Student: What is the target, and where does the binder sit on it?

Tutor: It is a DUF982 domain-containing protein from Rhizobiaceae. The binder, an antibody Fv, is modelled against a mostly helical surface and its neighbouring loops.

Student: The target sequence is: MAEIRKWARPISFVSPLTGDYRTIESASDAIAVLRGAGWPVQAGKQLREARKICVEVIDGKRPPAEARRAFIAAAVEAHVFVKEK

The starting Fv is: VH: QVQLVQSGAEVKKPGASVKVSCKASGYTFTDTDMHWVRQAPGQGLEWMGYIYPRSGYTKYNEKFRGKATMTSDTSASTAYMELSSLRSDDTAVYYCARYNLIRGGLDYWGQGTTVTVSS VL: DIVMTQSPSTLSASVGDRVTITCKASQDIYTDLAWYQQKPGKAPKLLISDATSLRSGVPSRFSGSGSGTEFTLTISSLQPDDFATYFCQQYDLYPFTFGQGTKLEIK

The predicted pose of the binder on its target:
């Protein structure tokens, strides 16, 4: 699937490591943050689950809202502050 | 399409330094990490670290901390790796490779830069 | 550091053979496993990521399987172009680490 399916309520993320600001509107945005240099931890059950769910959403196997919820769960696990819009 | 073009081969004496360049094209250079991998003659692959060009953030394999310094020039879409205090066991091919944040893996590689350190 | 161990180190095979290369991780890496092919004098080429996902442009005779600590790369019918060295690599935790490589040679 090449199309990006966006969720209605974006998430704002500022990396505690890099200072990057990201607006997260899709599973593609989310997994790029979760794997990117700016994510503060390498391990965690919610982190791995969120990456899996994001890929499945990108592949059209799950609805986008599941990736959004999974990203938030990974942020809670990592003690990363995110702002929901 | 995505292309990584590295600088040419280098022959150095022990104690010198070398700076290898990796010019990226075909994608937005600041969107993902640039990794460096070395391969000594007849040996396997060793991950050296990465740079995130957007911010300059780096992460090094502990083995290469103090040996390698990774930088980038976002206006030139070019990553650099400098090796200091060269020794004969730094002789290797050095690759830059792009990390795919979506699917995982190092999906595009430079052609490699051979660094030979001999007395 | 996560140690990646490949077996065999060298594999002799004939065109048309089915070959299997095994990669074992020293701890659970889930599915964060890539396979690379490298020919002499060339950069490695990514074949498979996420343990099983075949990259675009890679022939369908290549397949990957496994999760956790044990992974396999299979070539269903070996072609002349497939004689190369193969590396597995984990990207679950830094430092990223490669297996020592498997050289696939013509018998």
């Amino acid at each position: 699937m090449a199309e990006i399916r966006k969720w209605a309520r974006p998430i704002s993320f500022v990396s505690p490591l890099t200072g990057d600001y990201r607006t997260i509107e899709s599973a593609s945005d989310a997994i790029a943050v979760l794997r990117g240099a700016g994510w503060p931890v390498q391990a965690g059950k919610q982190l791995r689950e969120a990456r899996k769910i994001c890929v499945e959403v990108i592949d059209g196997k799950r609805p986008p809202a599941e990736a959004r919820r999974a990203f938030i769960a990974a942020a809670v696990e990592a003690h990363v502050f995110v702002k929901e819009k | 399409q995505v292309q990584l073009v590295q600088s040419g081969a280098e022959v150095k004496k022990p104690g010198a330094s070398v700076k290898v360049s990796c010019k990226a094209s075909g994608y937005t250079f600041t969107d993902t990490d640039m990794h460096w991998v070395r391969q000594a003659p007849g040996q396997g692959l060793e991950w050296m670290g990465y740079i995130y060009p957007r911010s300059g953030y780096t992460k090094y394999n502990e083995k290469f901390r103090g040996k390698a310094t990774m930088t980038s020039d976002t206006s030139a879409s070019t990553a650099y790796m400098e090796l200091s205090s060269l020794r004969s066991d730094d002789t290797a091919v050095y690759y830059c490779a792009r990390y795919n944040l979506i699917r995982g893996g190092l999906d595009y590689w430079g052609q490699g830069t051979t660094v030979t350190v001999s007395s | 550091d996560i140690v990646m161990t490949q077996s065999p180190s060298t594999l002799s095979a004939s065109v048309g053979d089915r070959v299997t290369i095994t990669c074992k991780a020293s701890q659970d890496i889930y599915t964060d496993l890539a396979w690379y092919q490298q020919k002499p004098g060339k950069a490695p080429k990514l074949l498979i990521s996420d343990a099983t996902s075949l990259r675009s442009g890679v022939p369908s005779r290549f397949s990957g399987s496994g999760s956790g600590t044990e992974f396999t790369l299979t070539i269903s019918s070996l072609q002349p172009d497939d004689f190369a060295t193969y590396f597995c690599q984990q990207y679950d935790l830094y430092p990223f680490t490669f297996g020592q490589g498997t050289k696939l040679e013509i018998k």

How should I read the mutants?

Tutor: All structures and binding outcomes here are computed predictions, and none is a measurement. Each mutant is built on and compared with the baseline, the best design so far. Binder residues carry VH or VL, and unprefixed residues belong to the target. Numbering is sequential along each chain, not an antibody scheme.

Student: What does VL Y30→M do?

Tutor: It outperforms the start in silico and becomes the baseline. This CDR-L1 residue lies against target R48 as either tyrosine or methionine. Nearby, VL D28 gains a backbone hydrogen bond to R48, so the flexible side chain may let the loop settle differently in this design.

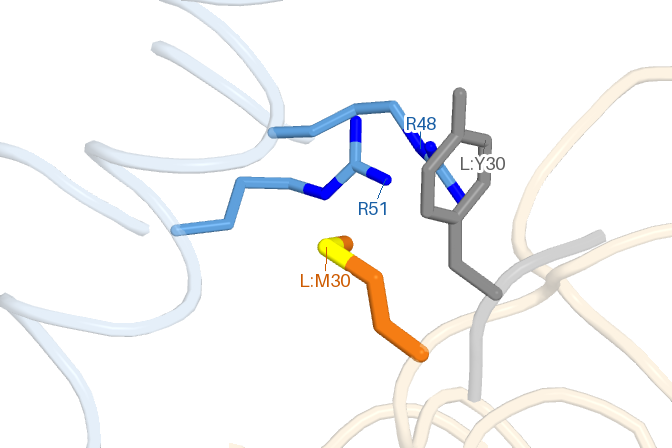
VL Y30→M, with the old side chain in gray, the new one in orange, and target R48 and R51 in blue. Here and below, any dashes link polar atoms that lie close in one sampled model; the description keeps to bonds found in a majority of the models.

Student: And VL Y91→N + VL D92→L, in CDR-L3?

Tutor: That mutant underperforms badly in silico and is dropped. In the baseline, VL Y91 grazes target R35, and VL D92 forms salt bridges with R48 and R51. The mutant cannot be placed reliably, so its contacts are unknown. Losing the acid is a plausible cause, but the mutations are not separated.

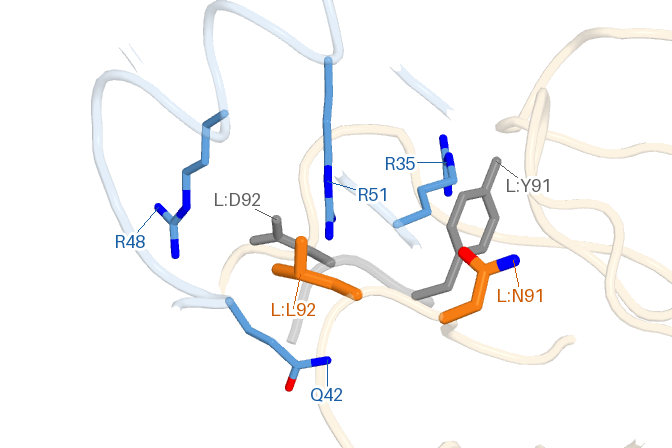
VL Y91→N + VL D92→L, with target R35, Q42, R48 and R51.

Student: What about VL T31→L?

Tutor: It outperforms the baseline in silico by a wide margin and is carried forward. Threonine has no stable target contact, whereas leucine reaches from CDR-L1 to K52, V55 and E56 on a target helix. It probably covers the valine and the hydrocarbon stems of its charged neighbours. VL D50 also gains a salt bridge to R35, and VH R103 meets I58.

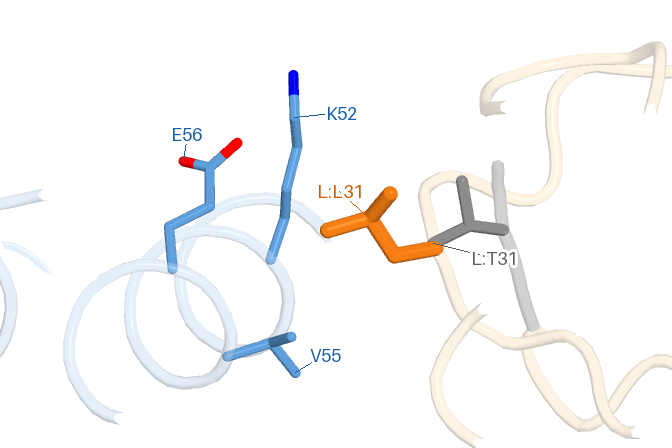
VL T31→L, with target K52, V55 and E56.

Student: How does VH L101→V fare in CDR-H3?

Tutor: It underperforms in silico, so leucine stays. Both residues touch target A32 and R35 and make a backbone hydrogen bond to R35. The shorter valine may fill the space less well, but the contacts do not explain the drop.

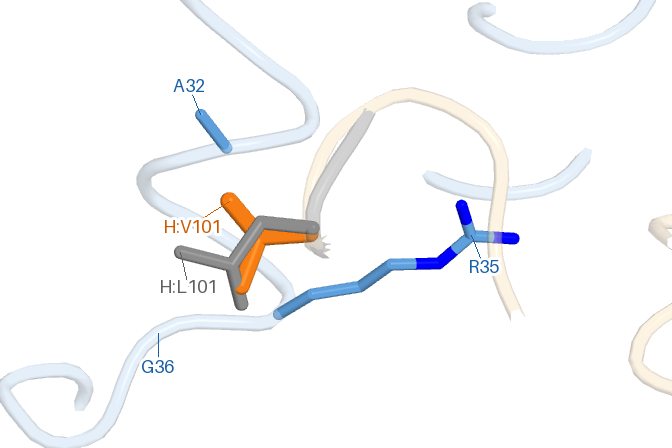
VH L101→V, with target A32, R35 and G36.

Student: And next door, VH I102→Q?

Tutor: This also underperforms in silico and is set aside. Glutamine keeps isoleucine's contact with target S28 and adds A32, but the backbone hydrogen bond to R35 disappears. VH R103 also loses I58 and its salt bridge to D59, suggesting that the polar replacement unsettles the loop.

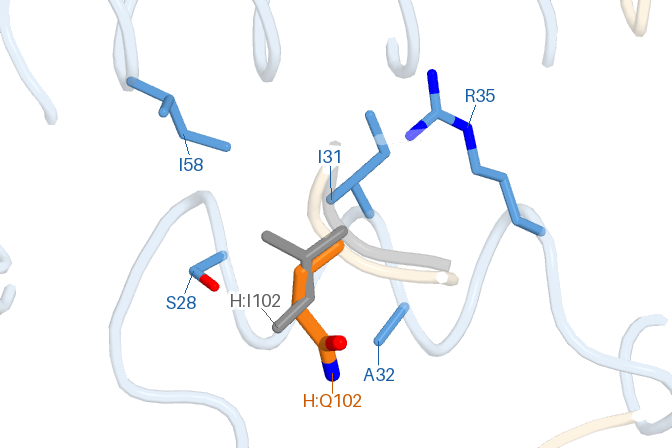
VH I102→Q, with target S28, I31, A32, R35 and I58.

Student: What happens with VL L31→K + VL D92→E?

Tutor: In silico, the pair underperforms heavily, and neither mutation is kept. Lysine gives up leucine's hold on target K52, V55 and E56, while glutamate preserves the salt bridges to R48 and R51. That points toward the lost leucine, perhaps along with repulsion from K52, though the longer acid could contribute.

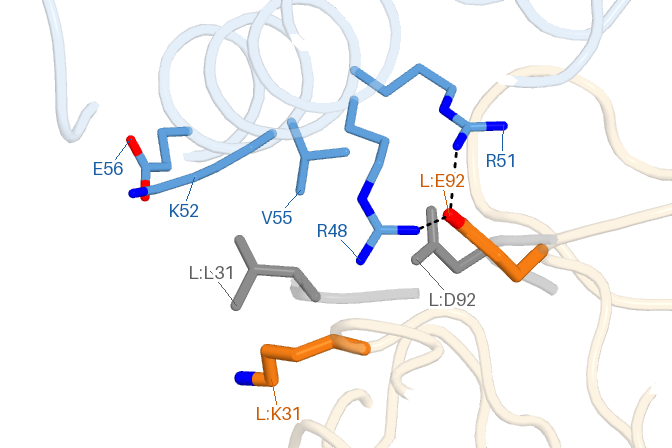
VL L31→K + VL D92→E, with target R48, R51, K52, V55 and E56.

Student: What about VL Q27→D, in CDR-L1?

Tutor: It underperforms in silico, leaving the baseline as it is. Neither glutamine nor aspartate makes a lasting contact with the target, so the interface offers no explanation.

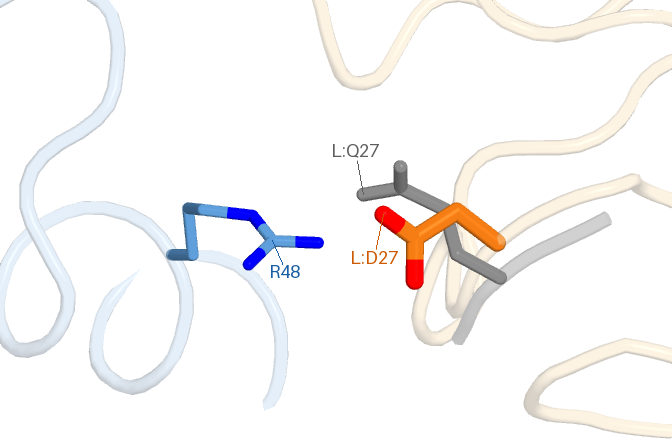
VL Q27→D, with target R48.

Student: And VH Y50→M, in CDR-H2?

Tutor: The mutant roughly matches the baseline in silico and is not adopted. Tyrosine rests against target A37, which methionine only brushes. That contact apparently tolerates some loosening.

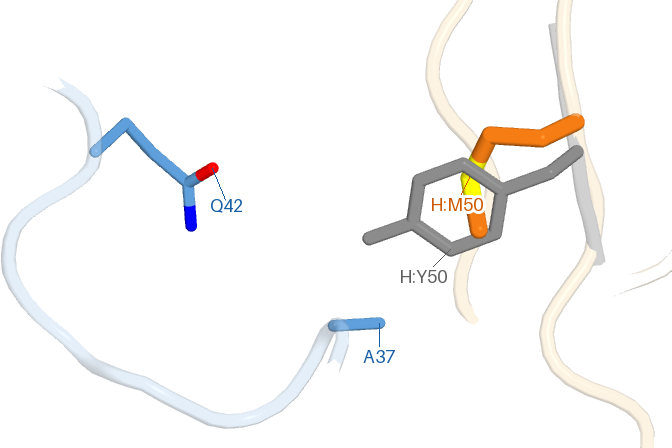
VH Y50→M, with target A37 and Q42.

Student: How does VH Y99→D + VH R103→K come out?

Tutor: It greatly underperforms in silico and is discarded. In the baseline's CDR-H3, VH Y99 leans on target R35, while VH R103 touches I58 and pairs with D59. The mutant has no dependable binding geometry. Lysine may not reproduce arginine's reach and broad charged tip, but either mutation could be responsible.

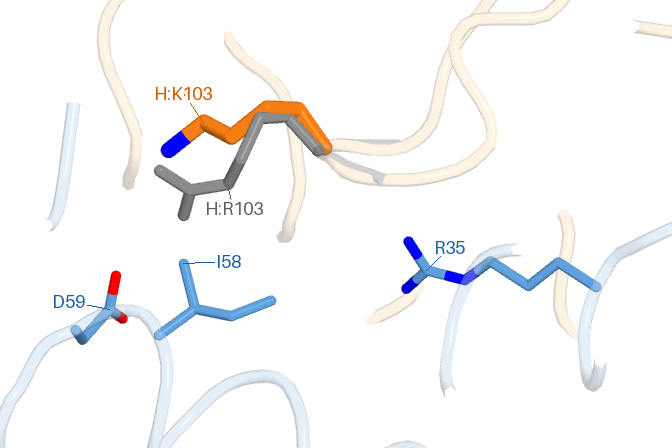
VH R103→K, with target R35, I58 and D59.

Student: What does VL L93→P do?

Tutor: Proline underperforms sharply in silico, so leucine remains. Leucine's contacts with target A43 and R48 vanish, and neighbouring VL D92 loses its backbone hydrogen bond to R51. Proline restricts the backbone and lacks an amide hydrogen, so it may distort CDR-L3.

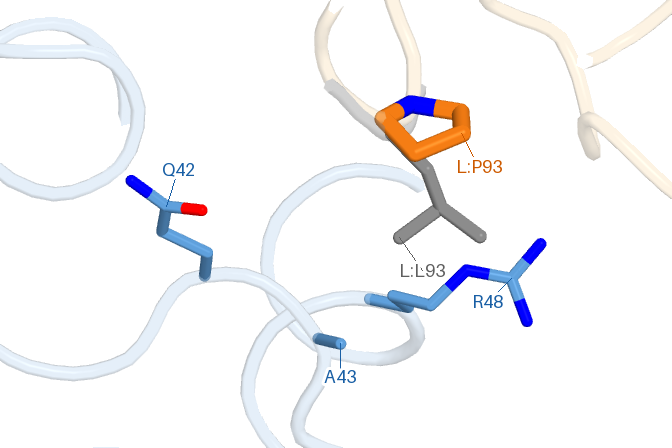
VL L93→P, with target Q42, A43 and R48.

Student: And VH Y99→R + VL D32→E?

Tutor: Together they outperform the baseline in silico, and both are carried forward. VL E32 keeps aspartate's salt bridges to target R35 and R51 and now also lies against R51. VH R99 trades tyrosine's contact with R35 for a positive charge near it, normally a liability, while VH L101 gains G36. The longer acid may fit better and offset that repulsion, but neither mutation can take the credit alone.

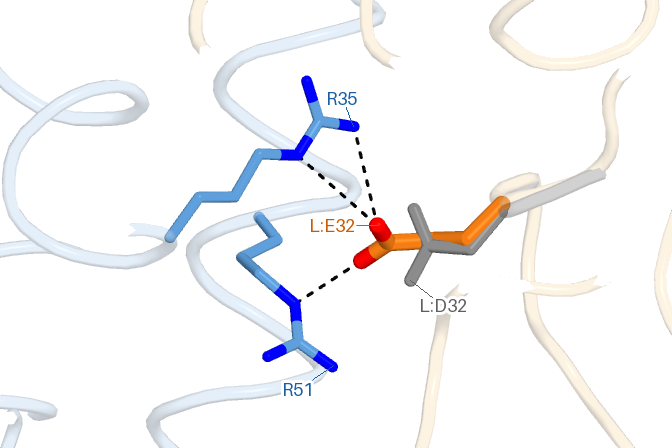
VL D32→E, with target R35 and R51.

Student: What about VH Y57→F, in CDR-H2?

Tutor: It is about level in silico, and tyrosine stays. Without the hydroxyl, the ring still meets target L17 and A37 but loses G38. The hydroxyl therefore seems to add little.

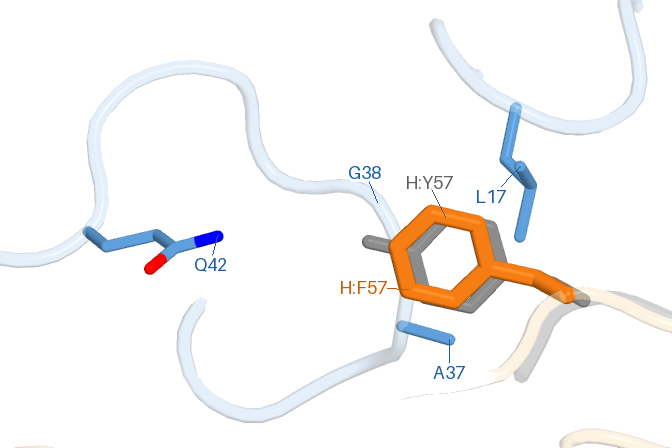
VH Y57→F, with target L17, A37, G38 and Q42.

Student: How does VL L31→D + VL E32→D fare?

Tutor: It underperforms by a large margin in silico and is not kept. VL D32 retains the salt bridges to target R35 and R51, though not the closer fit against R51. VL D31 loses leucine's contacts with K52, V55 and E56. Both charges at VL 31 thus coincide with a steep drop, suggesting a need for hydrophobic bulk, although each comes with another mutation.

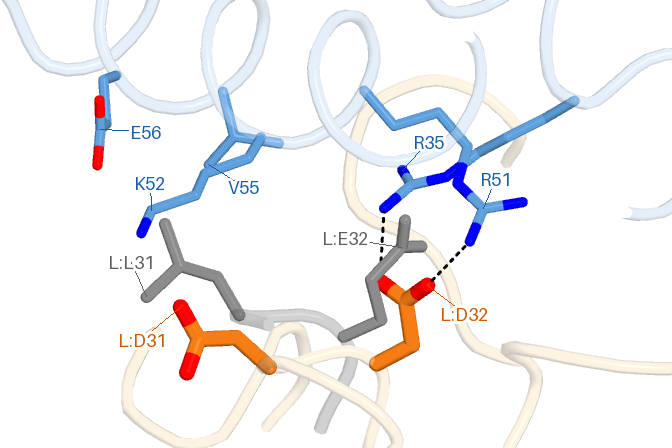
VL L31→D + VL E32→D, with target R35, R51, K52, V55 and E56.

Student: And VL L93→I?

Tutor: There is little change in silico, so the baseline stands. Isoleucine keeps the contact with target R48 and loses A43. Set beside proline, this suggests that touching R48 and preserving the loop's shape matter more than reaching A43.

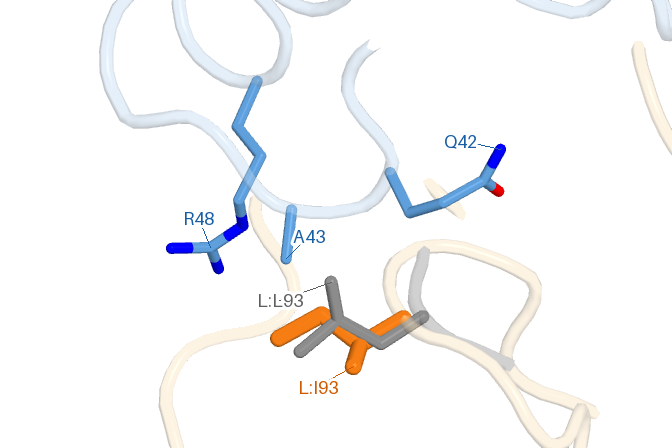
VL L93→I, with target Q42, A43 and R48.

Student: What happens with VH K59→Y?

Tutor: It performs on a par with the baseline in silico and is not taken up. The CDR-H2 lysine donates a hydrogen bond to target Q42, whereas tyrosine only skims that residue. The bond appears dispensable.

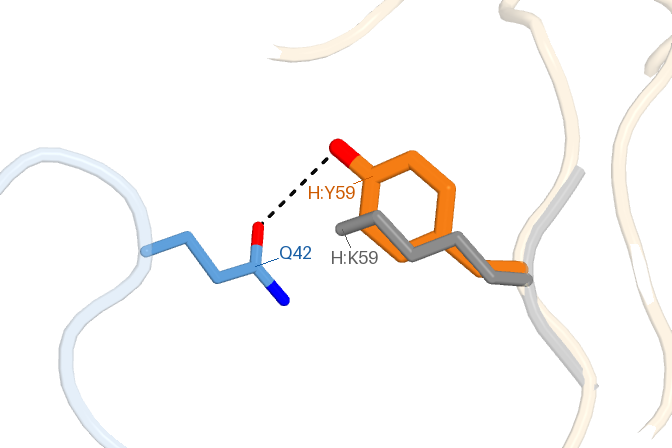
VH K59→Y, with target Q42.

Student: What about VH G104→R, in CDR-H3?

Tutor: This mutant underperforms severely in silico, and glycine stays. Glycine scarcely meets target R35, while arginine presses against it and brings positive charge near both R35 and R51. VH L101 loses its contact with A32 and its backbone hydrogen bond to R35. Crowding and repulsion probably displace the loop.

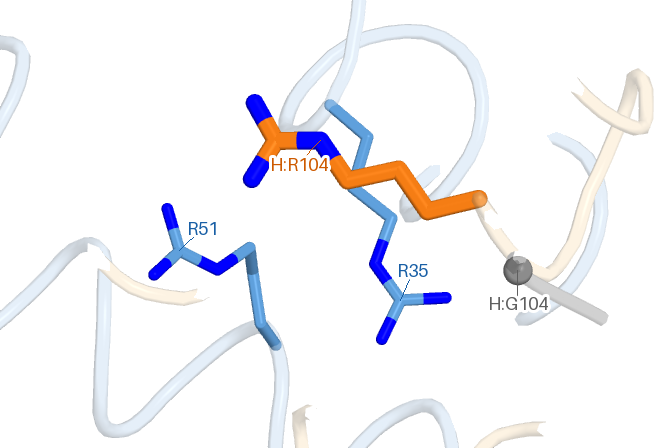
VH G104→R, with target R35 and R51.

Student: And VL M30→Y, which restores the starting residue?

Tutor: The two are roughly tied in silico, so methionine remains. Each contacts target R48 and K52. Methionine's earlier advantage seems to depend on the surrounding residues, which have since changed.

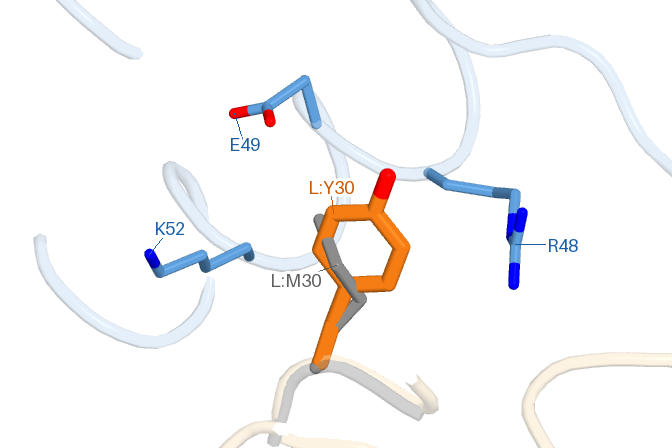
VL M30→Y, with target R48, E49 and K52.

Student: How does VH Y50→R + VH G104→E come out?

Tutor: In silico it underperforms by a long way and is rejected. VH E104 turns glycine's faint touch on target R35 into a salt bridge, but VH R50 hardly reaches A37, where tyrosine sits in the baseline. VH Y57 also loses A37, VL L31 loses K52, and VL E32 fits less closely against R51. Bulk at VH 104 may again disturb the interface, though the arginine could be to blame too.

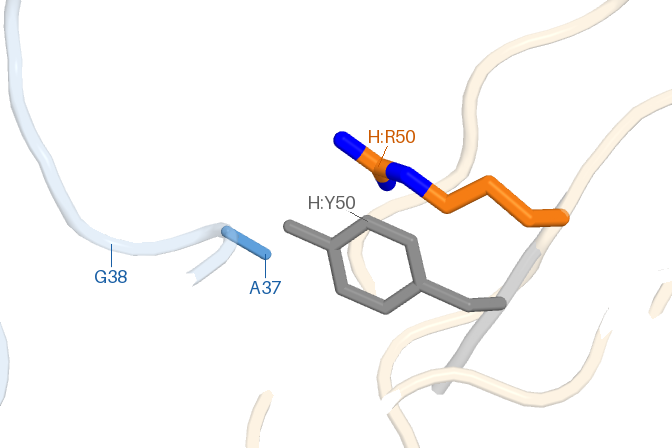
VH Y50→R, with target A37 and G38.

Student: Which design is best overall?

Tutor: It is the one carrying VH Y99→R + VL Y30→M + VL T31→L + VL D32→E. It far outperforms the start in silico, and its interface is predicted with confidence. Its sequence is: VH: QVQLVQSGAEVKKPGASVKVSCKASGYTFTDTDMHWVRQAPGQGLEWMGYIYPRSGYTKYNEKFRGKATMTSDTSASTAYMELSSLRSDDTAVYYCARRNLIRGGLDYWGQGTTVTVSS VL: DIVMTQSPSTLSASVGDRVTITCKASQDIMLELAWYQQKPGKAPKLLISDATSLRSGVPSRFSGSGSGTEFTLTISSLQPDDFATYFCQQYDLYPFTFGQGTKLEIK

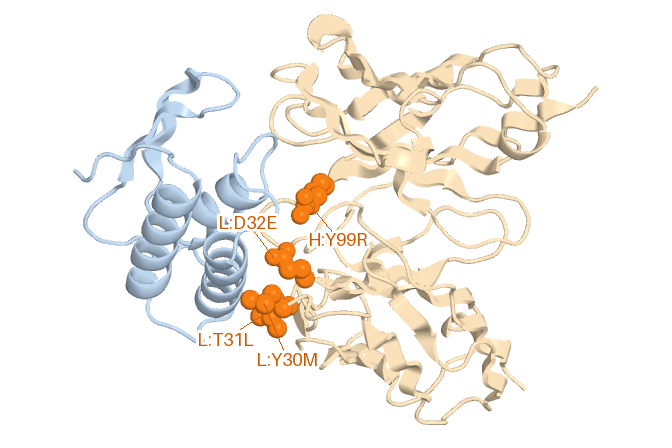
The whole final complex, with the target in pale blue, the binder in pale orange, and side chains that differ from the start as orange spheres.

Student: So what does this target want from a binder?

Tutor: The predictions favor acids facing its arginines, with hydrophobic contact alongside. VL E32, VL D50 and VL D92 between them pair with target R35, R48 and R51. The clearest single gain is leucine at VL 31, covering K52, V55 and E56. Beside R48, VL 93 accepts leucine or isoleucine, and VL 30 accepts methionine or tyrosine in the final setting.

In CDR-H3, the models favor the nonpolar VH L101 and VH I102, with their backbone hydrogen bonds to R35, followed by VH R103 against I58 and D59, and glycine at VH 104. Arginine at VH 99 is supported only in company with VL E32. CDR-H2 looks more forgiving, tolerating methionine at VH 50, phenylalanine at VH 57 or tyrosine at VH 59.

The predictions argue against proline at VL 93, aspartate at VL 27, valine at VH 101, glutamine at VH 102 and arginine at VH 104. Paired mutations also warn against a charge at VL 31 and against removing the acid at VL 92. Charge matching alone is a poor guide: a mutant can gain a salt bridge to R35 and still fall far behind in silico, so the models favor keeping the close fit around it.